# Minibinder design review: RNA polymerase sigma-70 factor

The target was an RNA polymerase sigma-70 factor (ECF subfamily) from Chitinophaga.

Target sequence: MNSANIKEWQQQIARYGSEQAFSELFRHFYDRLLRFSLQYVQSREAAEEIVSDVFVKIWNRREALEAVNNLEVYLFIAVRNRSLNYLEQYSALRITPLTDNGIAQLTNPIDPERTMEWKEVLFKMDQEVDRLPDQCRKVFKLIKEEGFKYKEVAAILNISPRTVETQLFRAMRRLNEAIGPYLQELMMKR

Starting binder sequence: MKREEFDELLDLTQKYYMKAEDEEELKEYKEAIVKEFHKKTGISEKELRKMVDELFELFDEWFK

Computed backbone of the complex, before any changes:
């Protein structure tokens, strides 16, 4: 699935009440929105409820979708807002124990020796992302994992585009400090 | 290549990789990085192109 289909689904849902287009939209966004909600809430069950509630609201107000300029950004904003409301009810002091997919992807199905070293670099980069300060990590993940542009990330997180830029540069600097020496050694061997 | 020079190349390459919107821009940025760094360091353009290509491949794998 790619983002070109989102406009078509949006129109079919808003204009014709298409349940099929809604199902496609749901399948396209569900895991992405779940991962994003997990950046805020401790419980996978809570994150699933939050994302489900957002989709129920979308369906119930589906005619209004016609006016939404960027549905992808809209959905992420809705999930963030719902996640923050959840945290206000259940205390933000809780530690988030769920890390279902943050560091699981070390391997590739068939790896030559050089591919193995490359995968180690990628794993180290992902580990450093998970150690970033919360806002820094959220900015970086929205850009890296979801492909959002700076203004879109700013809208999603309710921060200025300048803050997005600053947080991104901070993340990149930390990554370079962590992997630079190792990466240089690997590349200079060739 | 000195550690400081590599760190600067890595930073610059990451910056332009994140800035590019398509492969045509990436090719233009690659040449700009190579020429800028050759001028600063004297390292051959051939070696710099190889390094930038490898960094782009790493970022392609990571940012996909």
């Amino acid at each position: 699935m790619n983002s070109a289909n989102i406009k078509e689904w949006q129109q079919q849902i808003a204009r014709y009440g298409s349940e099929q287009a809604f199902s496609e939209l749901f399948r396209h966004f569900y895991d992405r929105l779940l991962r994003f909600s997990l950046q805020y809430v401790q419980s996978r069950e809570a994150a699933e409820e939050i994302v489900s509630d957002v989709f129920v609201k979308i369906w119930n107000r589906r005619e209004a979708l016609e006016a939404v300029n960027n549905l992808e950004v809209y959905l992420f904003i809705a999930v963030r807002n719902r996640s923050l409301n959840y945290l206000e009810q259940y205390s933000a002091l809780r530690i988030t124990p769920l890390t279902d997919n943050g560091i699981a992807q070390l391997t590739n199905p068939i790896d030559p020796e050089r591919t193995m070293e490359w995968k180690e670099v990628l794993f180290k980069m992902d580990q450093e992302v998970d150690r970033l300060p919360d806002q820094c990590r959220k900015v970086f993940k929205l850009i890296k994992e979801e492909g959002f542009k700076y203004k879109e990330v700013a809208a999603i997180l309710n921060i200025s585009p300048r803050t997005v830029e600053t947080q991104l540069f901070r993340a990149m600097r930390r990554l370079n400090e962590a992997i630079g020496p190792y990466l240089q050694e690997l590349m200079m061997k060739r | 290549m000195k550690r400081e020079e590599f760190d600067e190349l890595l930073d610059l390459t990451q910056k332009y990789y994140m800035k590019a919107e398509d492969e045509e821009e990436l090719k233009e940025y690659k040449e700009a990085i190579v020429k800028e760094f050759h001028k600063k360091t004297g390292i051959s353009e051939k070696e710099l192109r190889k390094m930038v290509d490898e960094l782009f491949e790493l970022f392609d794998e990571w940012f996909k």

Nothing here was measured: all structures and effects on binding were computed by a prediction model and are, at best, informed guesses.

Step 1. Mutating the binder's leucine 10 to valine, leucine 58 to glutamine and phenylalanine 63 to leucine made predicted affinity fall sharply. Binder Leu58 had rested against the target's Trp118, Val121, Leu122, Met125 and Leu183, a greasy patch where a polar amide probably fitted poorly. The variant could not be placed reliably, and the starting design remained the parent sequence.

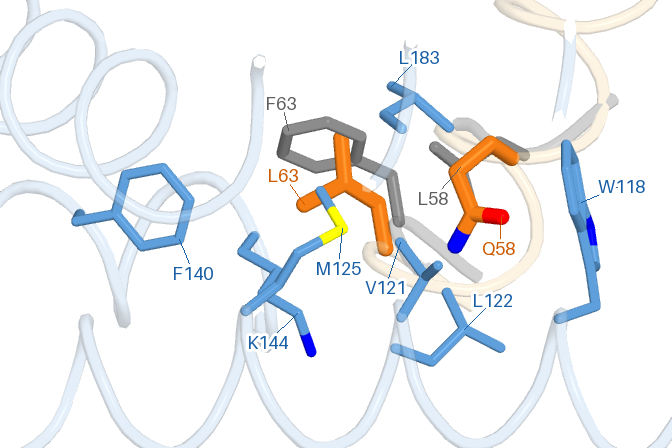
Leucine 58 to glutamine and phenylalanine 63 to leucine are overlaid on the earlier pose, with old side chains gray, new ones orange and target residues, including Trp118, Met125 and Phe140, blue. Only one of the repeated predictions is pictured each time, with dashes for its possible hydrogen bonds; the text counts only contacts that most of the models share.

Step 2. With methionine 1 to serine, leucine 10 to tyrosine and tryptophan 62 to tyrosine, the design ranked far worse and was dropped. Binder Trp62 had filled a largely nonpolar pocket formed by target Leu122, Met125, Val129, Phe140, Lys144 and Leu175, and hydrogen-bonded to Asp126. Burying either tyrosine hydroxyl may have been costly, though no dependable pose emerged to show it.

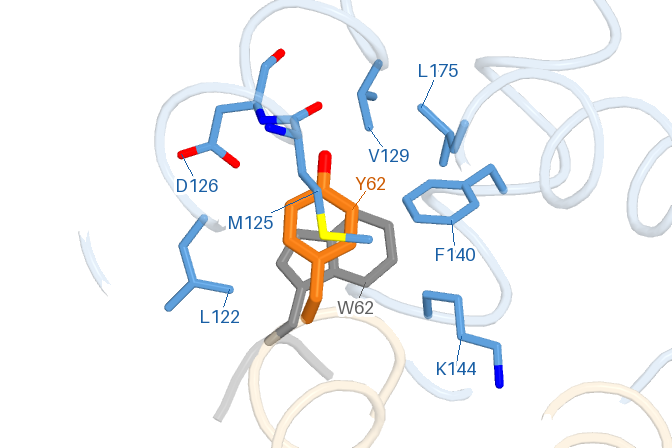
Tryptophan 62 to tyrosine is shown among target Leu122, Asp126 and Phe140.

Step 3. Phenylalanine 6 to isoleucine, glutamate 57 to aspartate and phenylalanine 63 to serine were together predicted to be very harmful and were discarded. Binder Phe6 had covered target Gly180, Leu183, Gln184 and Met187, while binder Phe63 had met target Phe140 and Lys144. The new contacts were uncertain, but losing both rings plausibly mattered more than shortening the binder's peripheral Glu57.

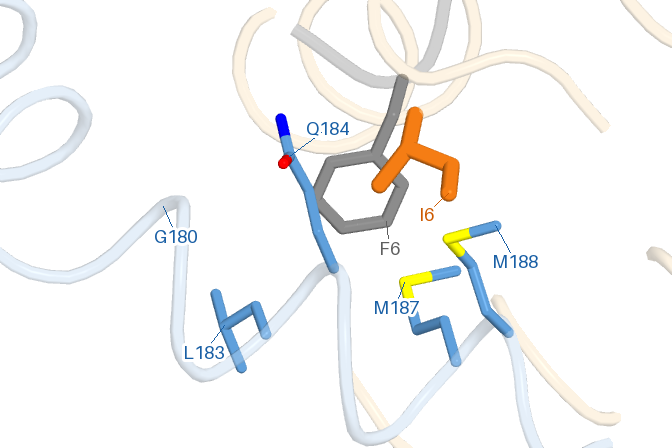
Phenylalanine 6 to isoleucine is shown beside target Gly180, Leu183 and Met187.

Step 4. Methionine 1 to phenylalanine, methionine 51 to valine and glutamate 61 to tyrosine were computed to be unfavorable as a set, so the parent sequence stood. Binder Met51 had reached target Met187 and Met188. Valine is shorter and less suited to a helix, which may have contributed, although the modelled complex was too uncertain to tell.

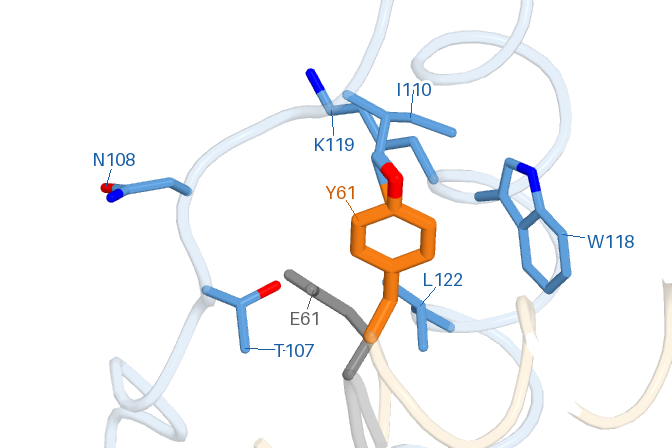
Glutamate 61 to tyrosine is shown near target Trp118, Lys119 and Leu122.

Step 5. Predicted affinity fell steeply with arginine 3 to lysine, phenylalanine 6 to tyrosine and leucine 10 to isoleucine, and none was kept. Binder Arg3 had hydrogen-bonded to target Gln184 and the Gly180 backbone, which lysine might not manage at once. All three mutations altered the binding face of helix 1, and without a trustworthy pose their effects remained unclear.

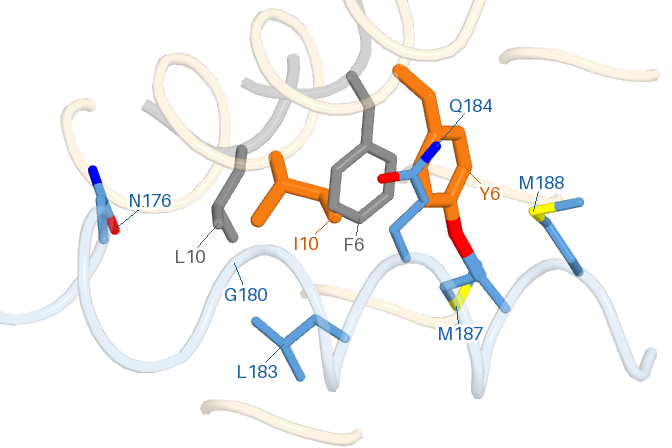
Phenylalanine 6 to tyrosine and leucine 10 to isoleucine are shown along target Asn176, Leu183 and Met187.

Step 6. A variant carrying methionine 51 to leucine, glutamate 54 to alanine and leucine 55 to asparagine ranked far worse and was set aside. All three original residues, on binder helix 3, had touched target Met187, and the leucine also met target Leu183. No clear binding mode was predicted, but polar asparagine seemed a poor partner for that hydrophobic surface.

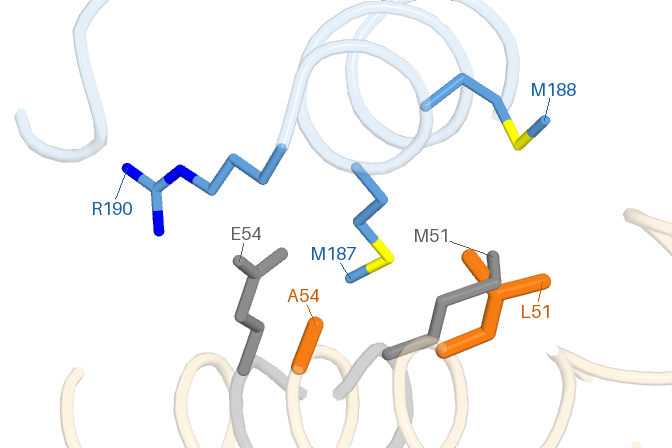
Methionine 51 to leucine and glutamate 54 to alanine are shown with target Met187, Met188 and Arg190.

Step 7. Pairing leucine 58 to alanine with phenylalanine 59 to tyrosine was predicted to be harmful, leaving the parent sequence unchanged. Binder Phe59 had only grazed target Met125, whereas binder Leu58 had been central to the surrounding hydrophobic patch. Alanine may have left a gap there, though the variant's placement was unreliable.

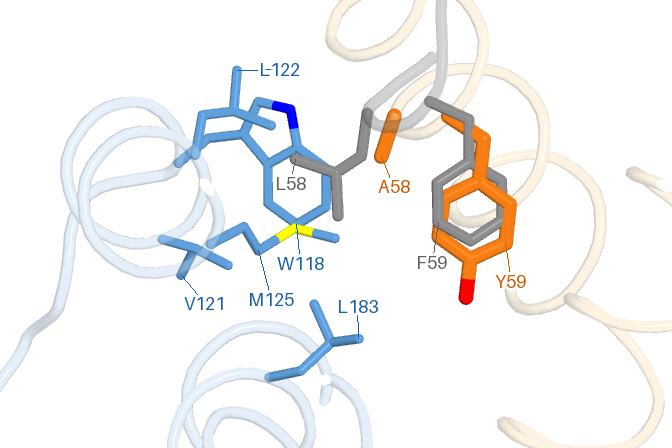
Leucine 58 to alanine and phenylalanine 59 to tyrosine are shown against target Trp118, Val121 and Met125.

Step 8. After methionine 1 to glutamine, lysine 50 to valine and glutamate 57 to arginine, the design ranked worse and was not retained. Binder Met1 had bonded to target Gln184 through its backbone, and the other two residues had merely brushed target Arg190 and Trp118. These contacts did not explain the loss, and the new ones could not be established.

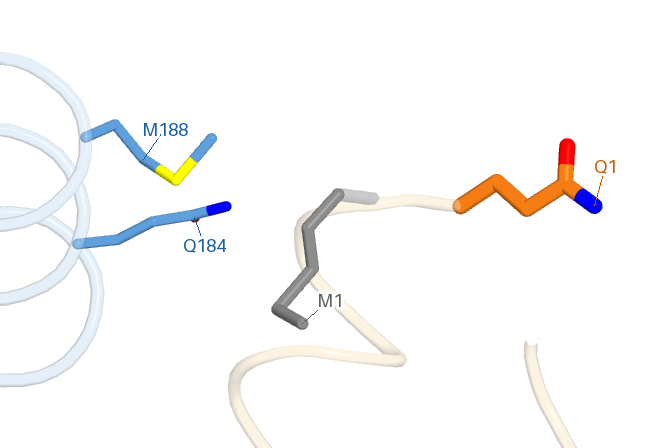
Methionine 1 to glutamine is overlaid on the earlier pose beside target Gln184 and Met188.

Step 9. The combination of leucine 10 to asparagine, tryptophan 62 to phenylalanine and phenylalanine 63 to tyrosine was computed to be strongly unfavorable and was rejected. It removed the hydrogen-bond donor facing target Asp126 and added polar groups at positions that had touched target Leu183 and Phe140. The added polarity may have hurt, but there was no credible pose to check.

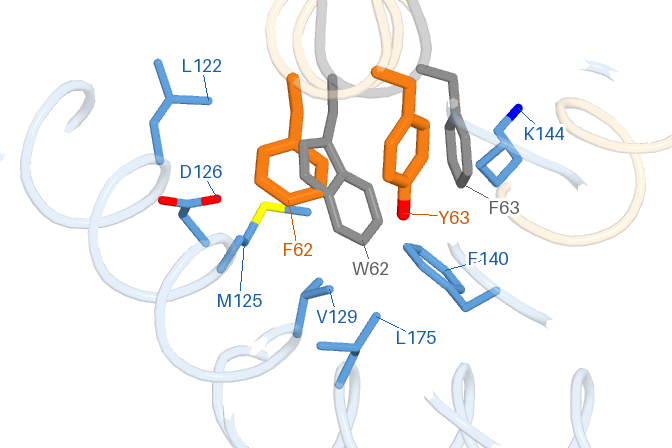
Tryptophan 62 to phenylalanine and phenylalanine 63 to tyrosine are shown with target Asp126, Phe140 and Lys144.

Step 10. Phenylalanine 6 to serine, glutamate 54 to leucine and glutamate 61 to isoleucine brought a large fall in predicted affinity and were not adopted. Serine presumably could not replace the ring's broad contact with target Leu183 and Met187, and extra hydrophobic side chains on binder helix 3 did not rescue the design. Its position on the target was unresolved.

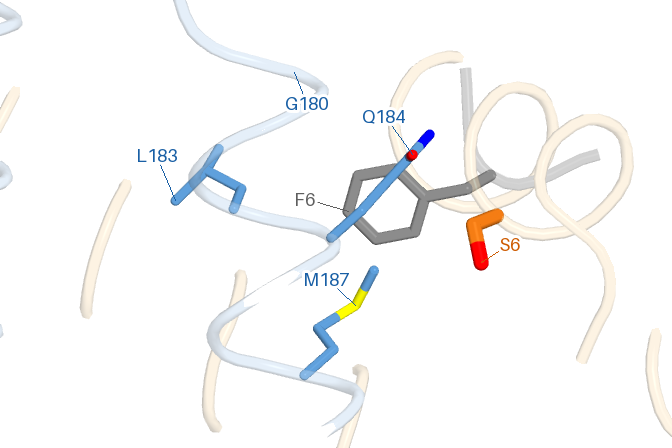
Phenylalanine 6 to serine is shown facing target Gly180, Leu183, Gln184 and Met187.

Step 11. With glutamate 4 to lysine, aspartate 7 to leucine and phenylalanine 59 to tyrosine, the design ranked better and became the parent sequence. Binder Leu7 lightly touched target Asn176, Glu177 and Gly180, where aspartate had made no lasting contact, while binder Lys4 and Tyr59 had no stable target partner. Elsewhere, binder Glu54 gained a salt bridge to target Arg114, and binder Phe63 lost contact with target Phe140. Removing negative charge near target Glu177 may have helped, but no mutation was tested alone.

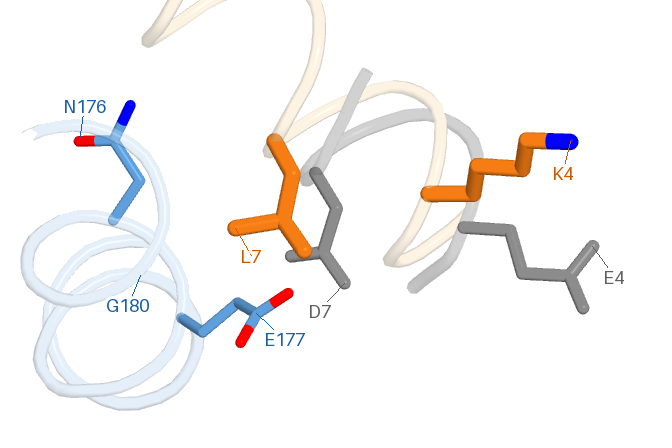
Aspartate 7 to leucine and glutamate 4 to lysine are shown with target Asn176, Glu177 and Gly180.

Step 12. Leucine 10 to phenylalanine, glutamate 54 to serine and glutamate 61 to phenylalanine were jointly predicted to be harmful and went no further. Both rings broadened their contacts, binder Phe10 reaching target Ile179 and Gly180, and binder Phe61 reaching target Arg114, Thr115 and Trp118. However, the serine gave up salt bridges to target Arg114 and Arg190, and binder Gln14 no longer leaned on target Met172. Those losses may have outweighed the added packing.

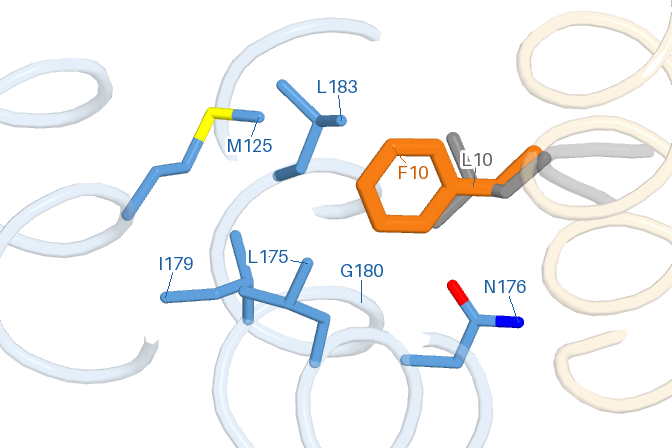
Leucine 10 to phenylalanine is shown among target Asn176, Ile179, Gly180 and Leu183.

Step 13. Mutating leucine 10 to methionine, glutamine 14 to phenylalanine and tryptophan 62 to phenylalanine made predicted affinity rise, and all three were carried forward. Binder Met10 lay along target Asn176, Ile179 and Gly180, leaving Leu183. Binder Phe14 traded a hydrogen bond to target Asn176 for wider nonpolar contact across Leu168, Phe169 and Met172. Binder Phe62 held the pocket, losing the hydrogen bond to target Asp126 but gaining a backbone one to Lys144. Binder Tyr59 now bonded to target Asn176, although the salt bridge to target Arg114 disappeared. Better hydrophobic fit was a plausible shared cause, and phenylalanine at 62, also present in step 9, was evidently acceptable in this setting.

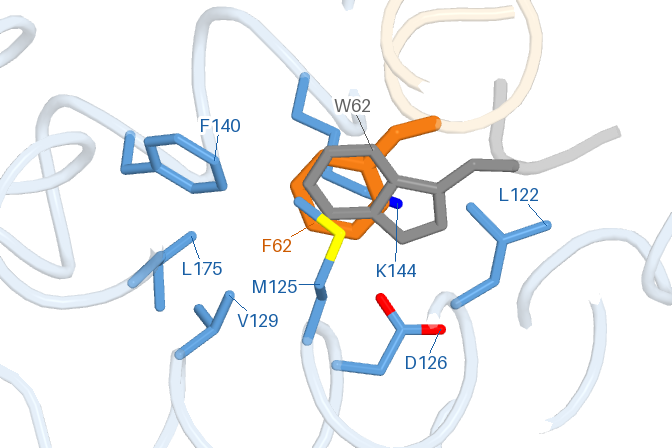
Tryptophan 62 to phenylalanine is shown among target Met125, Asp126, Phe140 and Lys144.

Step 14. Lysine 2 to threonine, aspartate 11 to asparagine and glutamate 54 to alanine left predicted affinity about level, and the parent sequence stayed. Binder Asn11 kept the hydrogen bond to target Asn176 and rested on Arg173 in place of a salt bridge. Binder Ala54 still touched target Met187, and binder Thr2 still skimmed target Gln184, consistent with little net change.

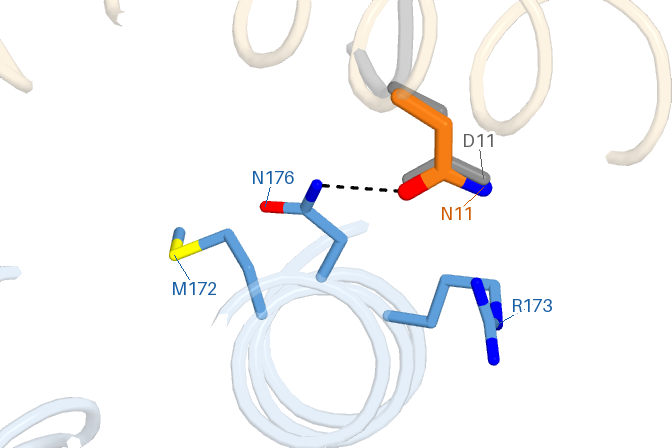
Aspartate 11 to asparagine is shown beside target Met172, Arg173 and Asn176.

Step 15. Aspartate 11 to asparagine with phenylalanine 63 to methionine was computed to be favorable, giving a new parent sequence. Binder Asn11 behaved as before. Binder Met63 kept contact with target Phe140 and Lys144 but not Met172, and binder Tyr59 settled against target Met125. The neutral result of step 14 hinted that the flexible methionine mattered more, without isolating it.

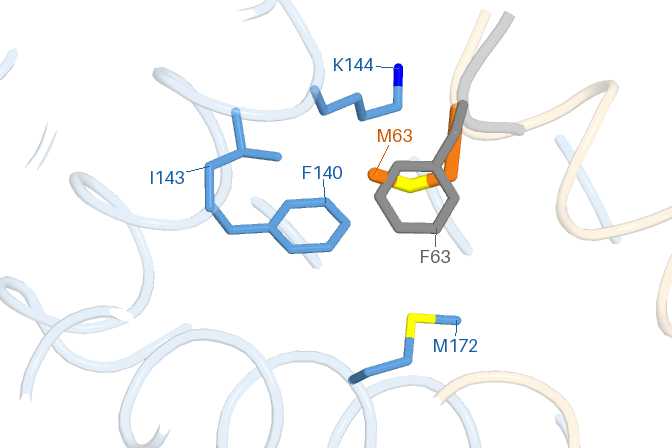
Phenylalanine 63 to methionine is shown with target Phe140, Ile143, Lys144 and Met172.

Step 16. Leucine 26 to lysine, glutamate 47 to glutamine and glutamate 54 to alanine were predicted to be harmless but no improvement, and were not kept. Binder Lys26, on helix 2, made no persistent target contact, and binder Gln47 just reached target Met188. Binder Ala54 exchanged a salt bridge to target Arg190 for contact with Met187, suggesting that the bridge was dispensable.

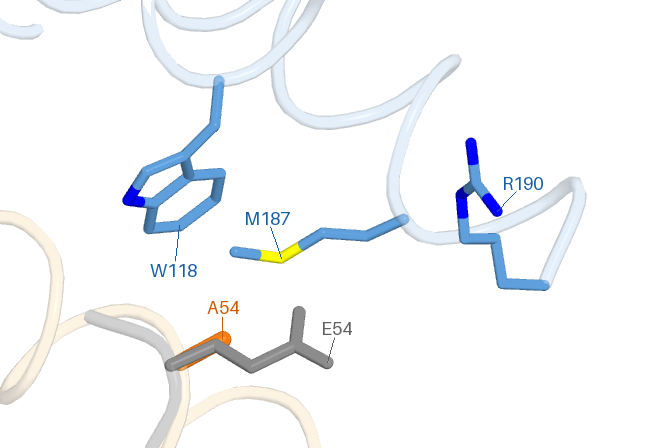
Glutamate 54 to alanine is shown near target Trp118, Met187 and Arg190.

The best design combined the mutations of steps 11, 13 and 15. It ranked far better than the start, and its interface was predicted with confidence.

Final binder sequence: MKRKEFLELMNLTFKYYMKAEDEEELKEYKEAIVKEFHKKTGISEKELRKMVDELFELYDEFMK

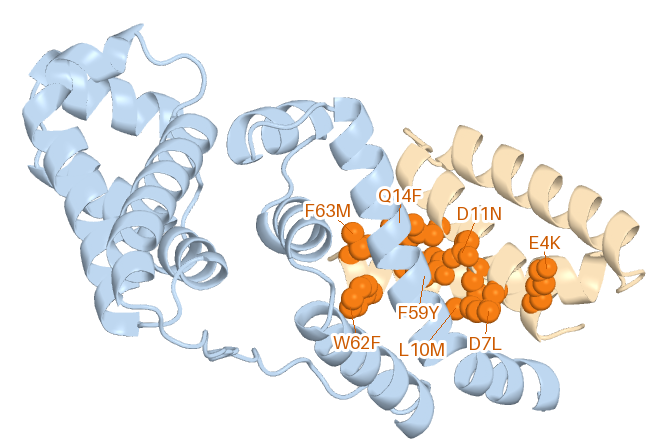
The whole final complex is shown with the target pale blue, the binder pale orange and the side chains that differ from the start as orange spheres.

Overall, the predictions favored a largely hydrophobic face built from two binder helices, though the evidence always came from grouped mutations. On helix 1, they favored Phe6 against target Leu183 and Met187, uncharged Leu7 beside target Glu177, flexible Met10 along target Ile179, and aromatic Phe14 over target Leu168, Phe169 and Met172. On helix 3, they favored Leu55 on target Met187, Leu58 in the target patch from Trp118 to Met125, and Phe62 and Met63 around target Phe140 and Lys144. Target Asn176 offered a polar anchor for binder Asn11 and Tyr59, whereas salt bridges from binder positions 11 and 54 appeared optional. The predictions disfavored combinations that replaced Phe6, put small or polar side chains at binder positions 10, 55, 58 or 63, or placed bulky, uncharged ones at 61.